# Fitting a minibinder to a YwqK family antitoxin

A phenylalanine sat in a loop at one end of the binding site, its ring next to a proline. From there the site ran across a sheet to a stretch rich in acidic residues. The target was a Streptomyces YwqK family antitoxin, and the starting design was a 94-residue minibinder.

Target sequence: MTLPRIDIDDPKVDFDDGERLFYQGELFTGEVVEYQGSALVSLETYRDGIVDGPVRQWYEDGTLRAEGTMRAGFPVGESRTHGP

Starting design: EEEVVVEVLERAEEIIESLDLSPDTKSFIFDFYVNKLKHRLKKKIGAEVTVKFDNKGGDVTLTVKSKNSDQVSRAALKLLLSLEKAVAAFEIAQ

The two are predicted to dock like this:
């Protein structure tokens, strides 16, 4: 089914010293987005508070800036970065 | 204050550049860790942070404005430790 999605700027989102992401005091599994204004600039997939799965980032104009896949907090396979 | 952040990013780049990975993958890792630093600075410290990414993933500009330079320095050093730990785990898994 669809993973939950939260905004990184949601006040209920927090990090511990070990860089794990929490939502409402619990380790988060799902997608975390970042907006700059109305523009989606980041989508990151988390499992138990650690980035695991697809990551995409965009420039403010909506063009893709970067994409890759993370496994347990580190990239696997090939990643791509793009110029504007 | 900002000098420690610059040093940390330079060392992170050196660590990443030493890996046997494609240039695009190295740029992706570096940009990812810059964004992690940005989010930690904004969420935990309340700093004003601006990040600008170059279109080829080569240059990243991070501007931090905070009244608590000690906390900024500690956050940057923790990011570097996190990167070193991730790299060690990656190298073991190869």
């Amino acid at each position: 089914m669809t993973l939950p999605r939260i905004d990184i700027d949601d006040p209920k989102v927090d990090f511990d010293d070990g860089e794990r992401l929490f939502y409402q005091g619990e380790l988060f599994t799902g997608e975390v987005v970042e907006y700059q204004g109305s523009a989606l600039v980041s989508l990151e997939t988390y499992r138990d508070g650690i980035v695991d799965g697809p990551v995409r980032q965009w420039y403010e104009d909506g063009t893709l800036r970067a994409e890759g896949t993370m496994r347990a907090g580190f990239p696997v396979g090939e990643s791509r970065t793009h110029g504007p | 204050e900002e000098e420690v952040v610059v040093e940390v990013l330079e060392r992170a780049e050196e660590i990443i550049e030493s890996l046997d990975l494609s240039p695009d993958t190295k740029s992706f890792i570096f940009d990812f860790y810059v964004n992690k630093l940005k989010h930690r600075l904004k969420k935990k410290i309340g700093a004003e942070v601006t990040v600008k990414f170059d279109n080829k993933g080569g240059d990243v500009t991070l501007t931090v404005k905070s009244k608590n330079s000690d906390q900024v320095s500690r956050a940057a050093l923790k990011l570097l430790l996190s990167l070193e730990k991730a790299v060690a785990a990656f190298e073991i898994a190869q």

Every structure and outcome here was computed, not measured.

The binder's second helix made most of the contacts. F28 lay in a patch around target V55, M70 and P75, while K43 and K44 reached the region around target F15. Helix 3 met the loop phenylalanine, target F74. Each mutant was built on the best design so far, the incumbent, and compared with it. Residues belong to the binder unless marked as the target's.

## Helix 2 and its flanks

L21V/R40H/K56R/F90H was predicted to be about level with the incumbent, so the starting design stayed. H40 gave up arginine's salt bridge to target D17 and hydrogen bond to the backbone of target D16, while H90 still rested on target F74. Positions 21 and 56 had little or no contact. The R40 interactions seemed dispensable in this combination.

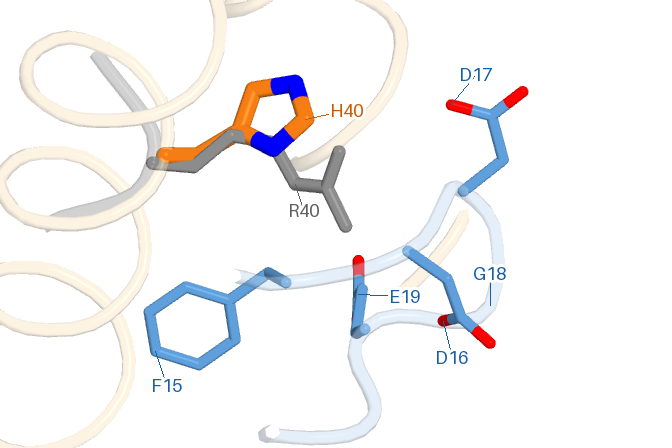
R40H, with the old side chain in gray, the new one in orange, and target F15, D16, D17 and E19 in blue. In every panel, a dashed line is a polar contact in that particular model; a bond that most other predictions lack is treated as absent in the text.

Relative to the incumbent, D31L/F90Y made the modelled interaction stronger, and both substitutions were carried forward. D31 had formed a salt bridge with target R65. Leucine packed against that arginine instead, plausibly suiting its hydrocarbon stem, and its backbone hydrogen-bonded to target Q57. Y90 stayed on target F74, now joined by L19 and L21.

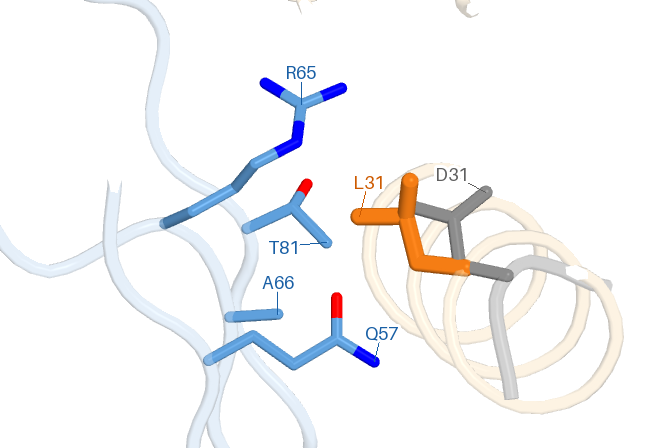
D31L beside target Q57, R65, A66 and T81.

Swapping in F28Y/K43E left a far weaker predicted binder. Y28 kept most of phenylalanine's packing. K43, however, had hydrogen-bonded to the backbone of target I8, D10 and V13, and E43 only grazed that segment. Glutamate cannot donate hydrogen bonds to carbonyls as lysine does, which may explain part of the loss.

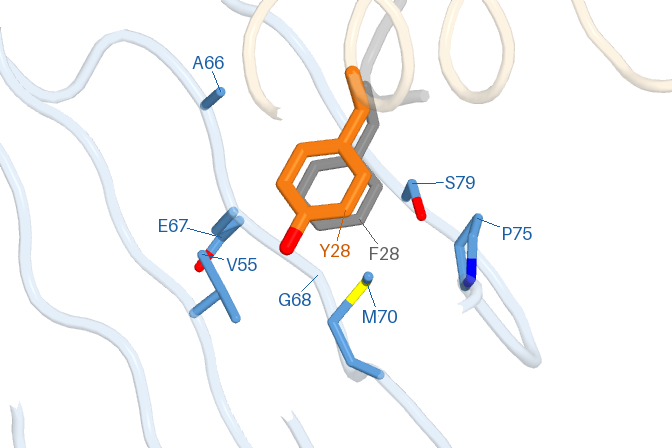
F28Y among target V55, E67, M70, P75 and S79.

The R40P/F53R mutant's affinity was estimated to be lower than the incumbent's. R40, by now paired with target E19, became a proline resting on target F15. R53 lost the ring's packing against target R65. Proline may have strained the helix, and arginine was probably a poor neighbour for another arginine.

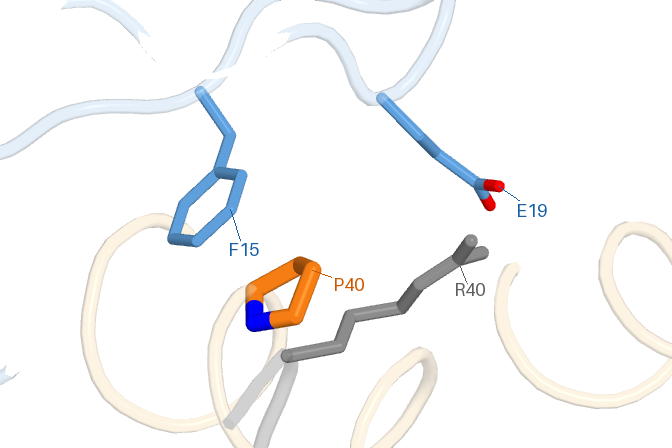
R40P near target F15 and E19.

For T25S/F28Y, the prediction was reduced binding. Position 25 made only glancing contact either way. Y28 hydrogen-bonded to target E44 but left target E67, G68, P75 and S79, suggesting that satisfying the hydroxyl drew the ring out of its seat.

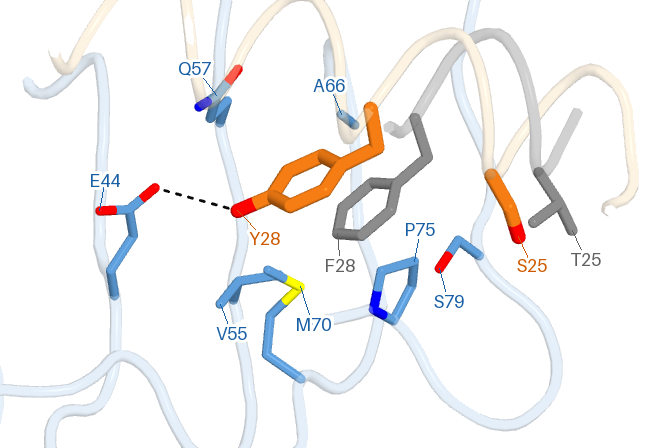
F28Y and T25S with target E44, V55, Q57, M70 and P75.

Y33T/V51G appeared detrimental to predicted binding. The shorter threonine lost tyrosine's hydrogen bond to the backbone of target G73. Position 51 had no steady contact before or after, though glycine might have loosened the binder's own strand.

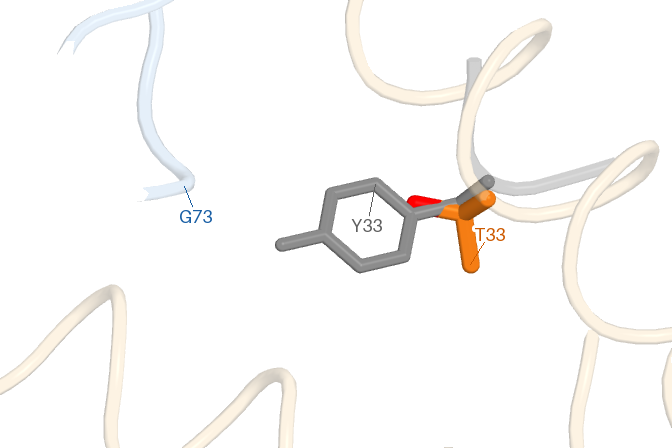
Y33T near target G73.

## The hydrophobic patch and its charged border

L21F/F32R/K36E/K44F was flagged as probably looser in the prediction. F21 added packing on target P75, and R32 traded contact with target V55 for a salt bridge to target E44. Meanwhile E36 lost the bridge to target E19, and F44 lost lysine's hold on target F15. The new contacts apparently could not pay for the old ones.

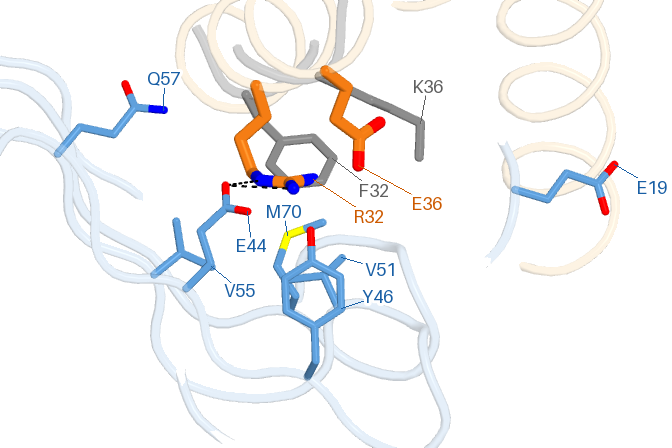
F32R and K36E with target E19, E44, V51, V55 and M70.

K38R/Y90F made the computed interaction neither clearly stronger nor weaker, and was not kept. Arginine preserved the salt bridge to target E34, and phenylalanine the packing on target F74. Since undoing F90Y here cost nothing evident, D31L was the likelier source of the earlier gain.

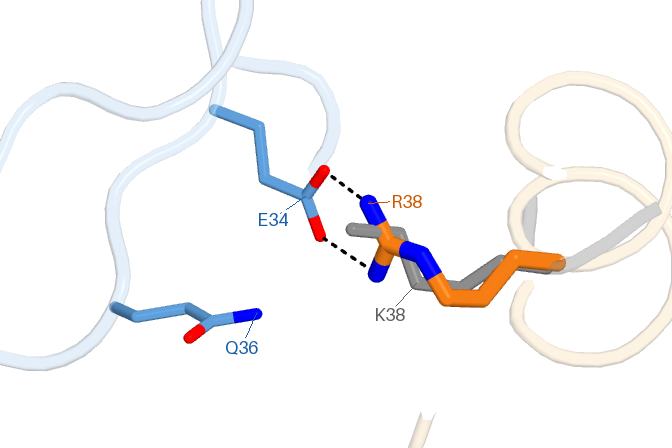
K38R beside target E34 and Q36.

With S27D/I29V/K36R/K38E swapped in, predicted binding ended up weaker. D27 still met target T81, but the smaller V29 lost target F74, and R36 did not retain the bridge to target E19. E38 put a negative charge beside target E34, probably turning attraction into repulsion.

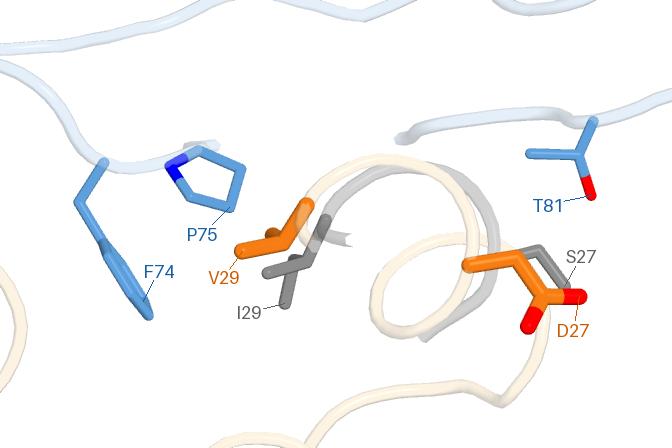
I29V and S27D with target F74, P75 and T81.

Estimated affinity for F28S/K78R fell below the incumbent's. Serine found a hydrogen bond to the backbone of target R80 but surrendered the ring's broad packing, likely leaving the hydrophobic patch underfilled. R78 leaned on target D17 where lysine had bonded to its backbone.

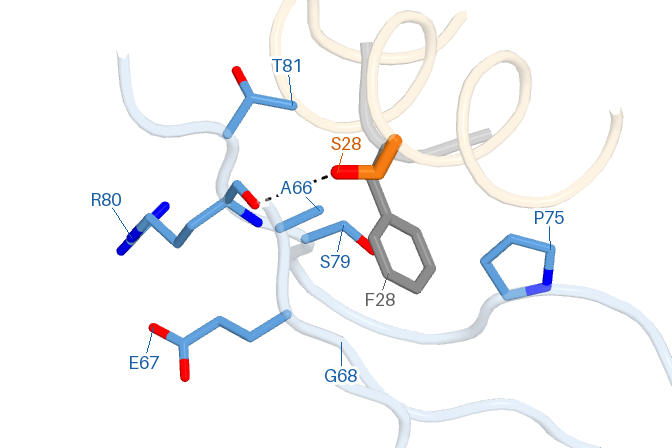
F28S near target E67, P75, S79 and R80.

## Along the acidic stretch

The predicted call on N35H/K44L was reduced binding. N35 had hydrogen-bonded to target S42 and E44, whereas the bulkier histidine turned to target E34. L44 lost both the packing on target F15 and the hydrogen bond to its backbone, a bond no leucine side chain can supply.

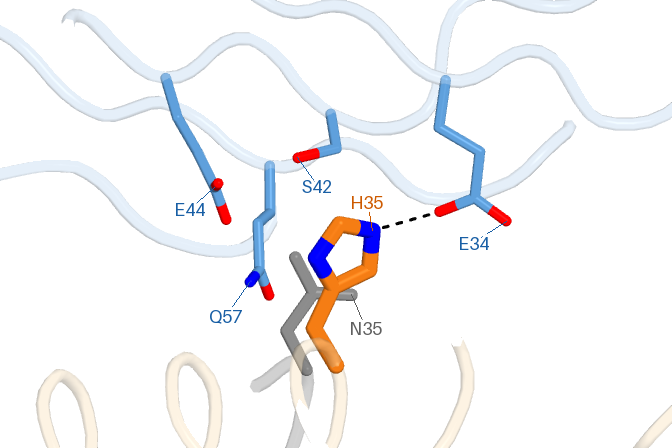
N35H among target E34, S42, E44 and Q57.

H39N/R40L appeared beneficial to modelled binding and became the incumbent. N39 dropped histidine's hydrogen bond to target E34, kept contact with target I8 and added target F15. L40 gave up the salt bridge to target E19 but packed on both that residue and target F15. K44 also gained a bridge to target D17. Despite the surrounding acids, covering the target's ring may have been worth more than the lost polar contacts.

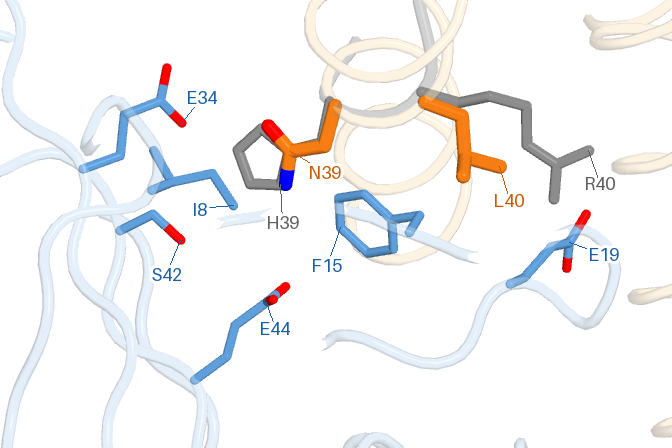
H39N and R40L with target I8, F15, E19 and E34.

F28W/L40R/K42S/K44I was flagged as a far looser binder by prediction. Tryptophan touched more of the target than phenylalanine had, and R40 hydrogen-bonded to the backbone of target D16. But S42 lost a salt bridge to target D9, and I44 lost its links to target F15 and D17. Removing both lysines plausibly hurt, and a larger ring need not have fitted better.

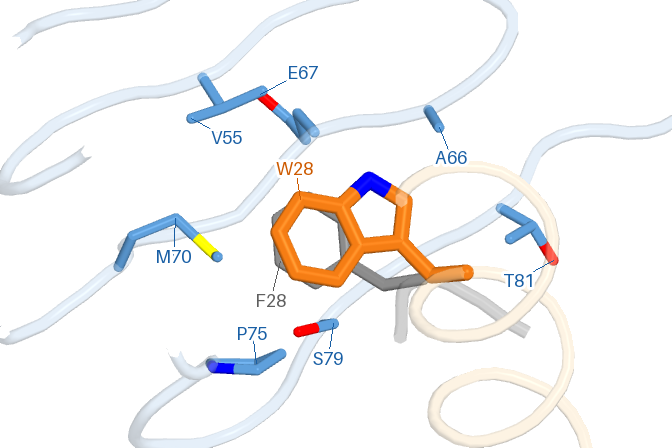
F28W among target V55, A66, M70, P75 and T81.

Relative to the incumbent, K38R/K44E made the predicted interaction far weaker. R38 kept the bridge to target E34, while E44 lost contact with target F15 and D17. Because K38R had been tolerated earlier, the likely cause was K44E, which also brought negative charge toward an acidic segment.

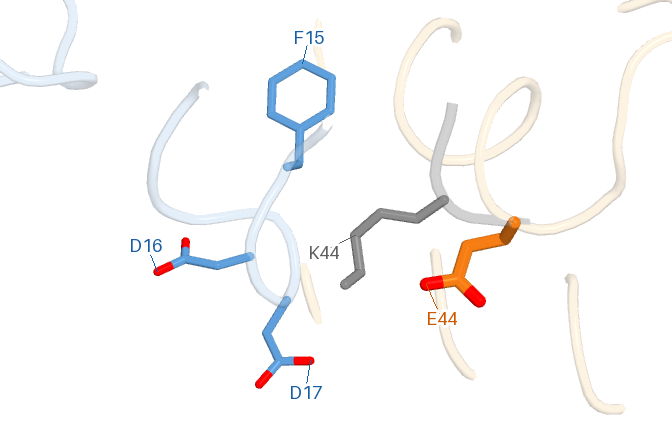
K44E near target F15, D16 and D17.

## The start of helix 2 and neighbouring helix 3

Swapping in D24N/Y33Q/N55D/K78N gave a weaker binder in the model. N24 kept the hydrogen bond to target T81 but stopped packing on target R80, and Q33 lost the bond to the backbone of target G73. Positions 55 and 78 only skimmed the target before and after, so their contacts explained little.

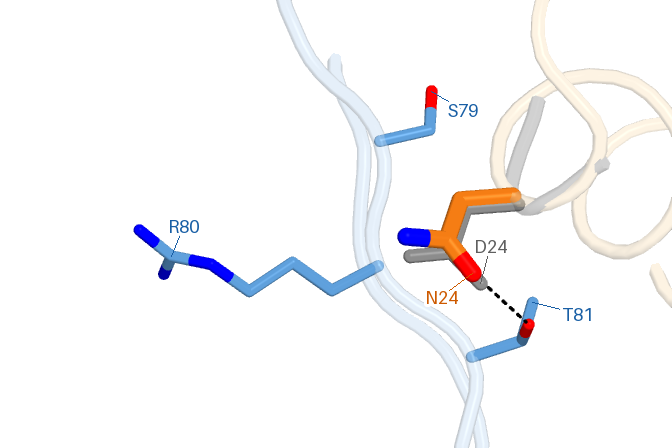
D24N beside target S79, R80 and T81.

The F28M/K42R/K44M/Y90F mutant's affinity was estimated to be lower than the incumbent's. R42 and F90 preserved their predecessors' contacts. M28 held target M70, P75 and S79 but no longer reached target V55, E67 or G68. M44 packed on target F15 without lysine's hydrogen bond or salt bridge. Each methionine seemed to do only part of the job.

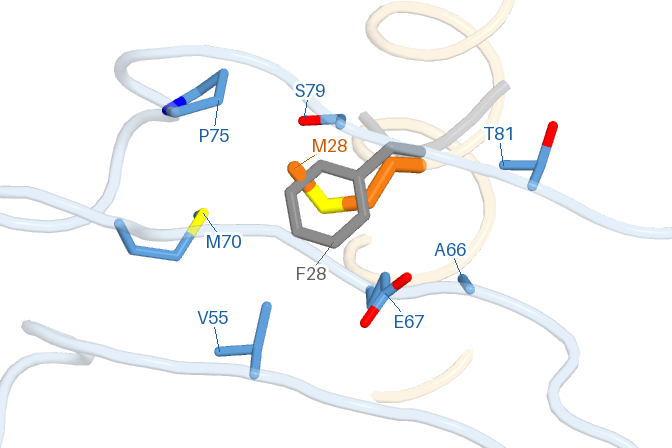
F28M among target V55, E67, M70, P75 and S79.

For S27T/I29F/F32V/L79H, the prediction was enhanced binding, and all four substitutions were kept. T27 stayed on target T81. F29 added target M70 to isoleucine's contacts with target F74 and P75, while V32 withdrew from target V51 and V55, perhaps making room for the new ring. L79 had scarcely reached target E19, but H79 packed against it and hydrogen-bonded to it. The gain could not be assigned to any single substitution.

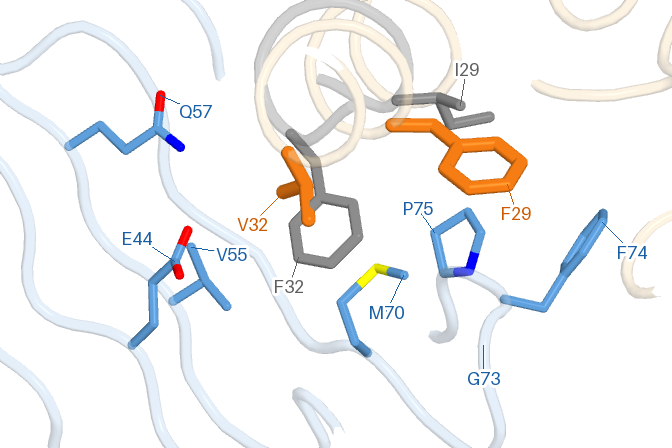
F32V and I29F with target V55, M70, F74 and P75.

## The whole interface

That mutant was the best design overall, predicted to bind far better than the start. It carried S27T/I29F/D31L/F32V/H39N/R40L/L79H/F90Y.

Final design: EEEVVVEVLERAEEIIESLDLSPDTKTFFFLVYVNKLKNLLKKKIGAEVTVKFDNKGGDVTLTVKSKNSDQVSRAALKHLLSLEKAVAAYEIAQ

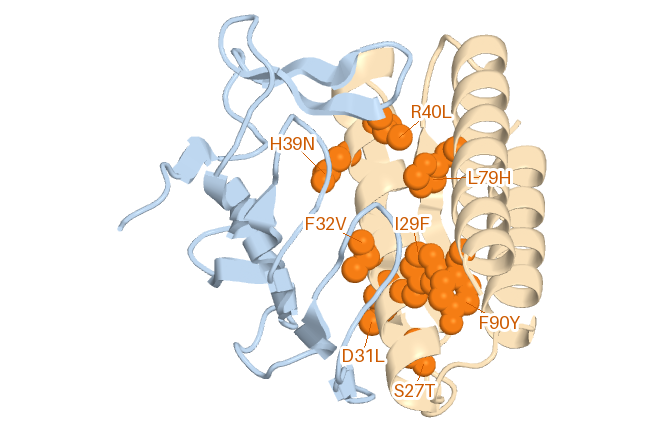
The final complex, with the target in pale blue, the binder in pale orange and the side chains that differ from the start as orange spheres.

Every mutant combined substitutions, so the preferences of single positions remain inferences. On the hydrophobic patch, the predictions favored phenylalanine at 28: mutants with tyrosine, tryptophan, methionine or serine there all fared worse. Around it they favored F29 together with a small V32, and leucine at 31 against target R65. Position 90 accepted several different rings against target F74.

At the acidic end, the predictions favored lysines at 43 and 44 that could bond to the target's backbone, and either lysine or arginine at 38 opposite target E34. They also favored uncharged N39 and L40 over target F15, asparagine at 35 facing target E44, and histidine at 79 beside target E19.

The things to avoid, by these predictions, were glutamate at 36, 38, 43 or 44, hydrophobic replacements for K44, shorter polar replacements for Y33, and proline at 40 within the binding helix.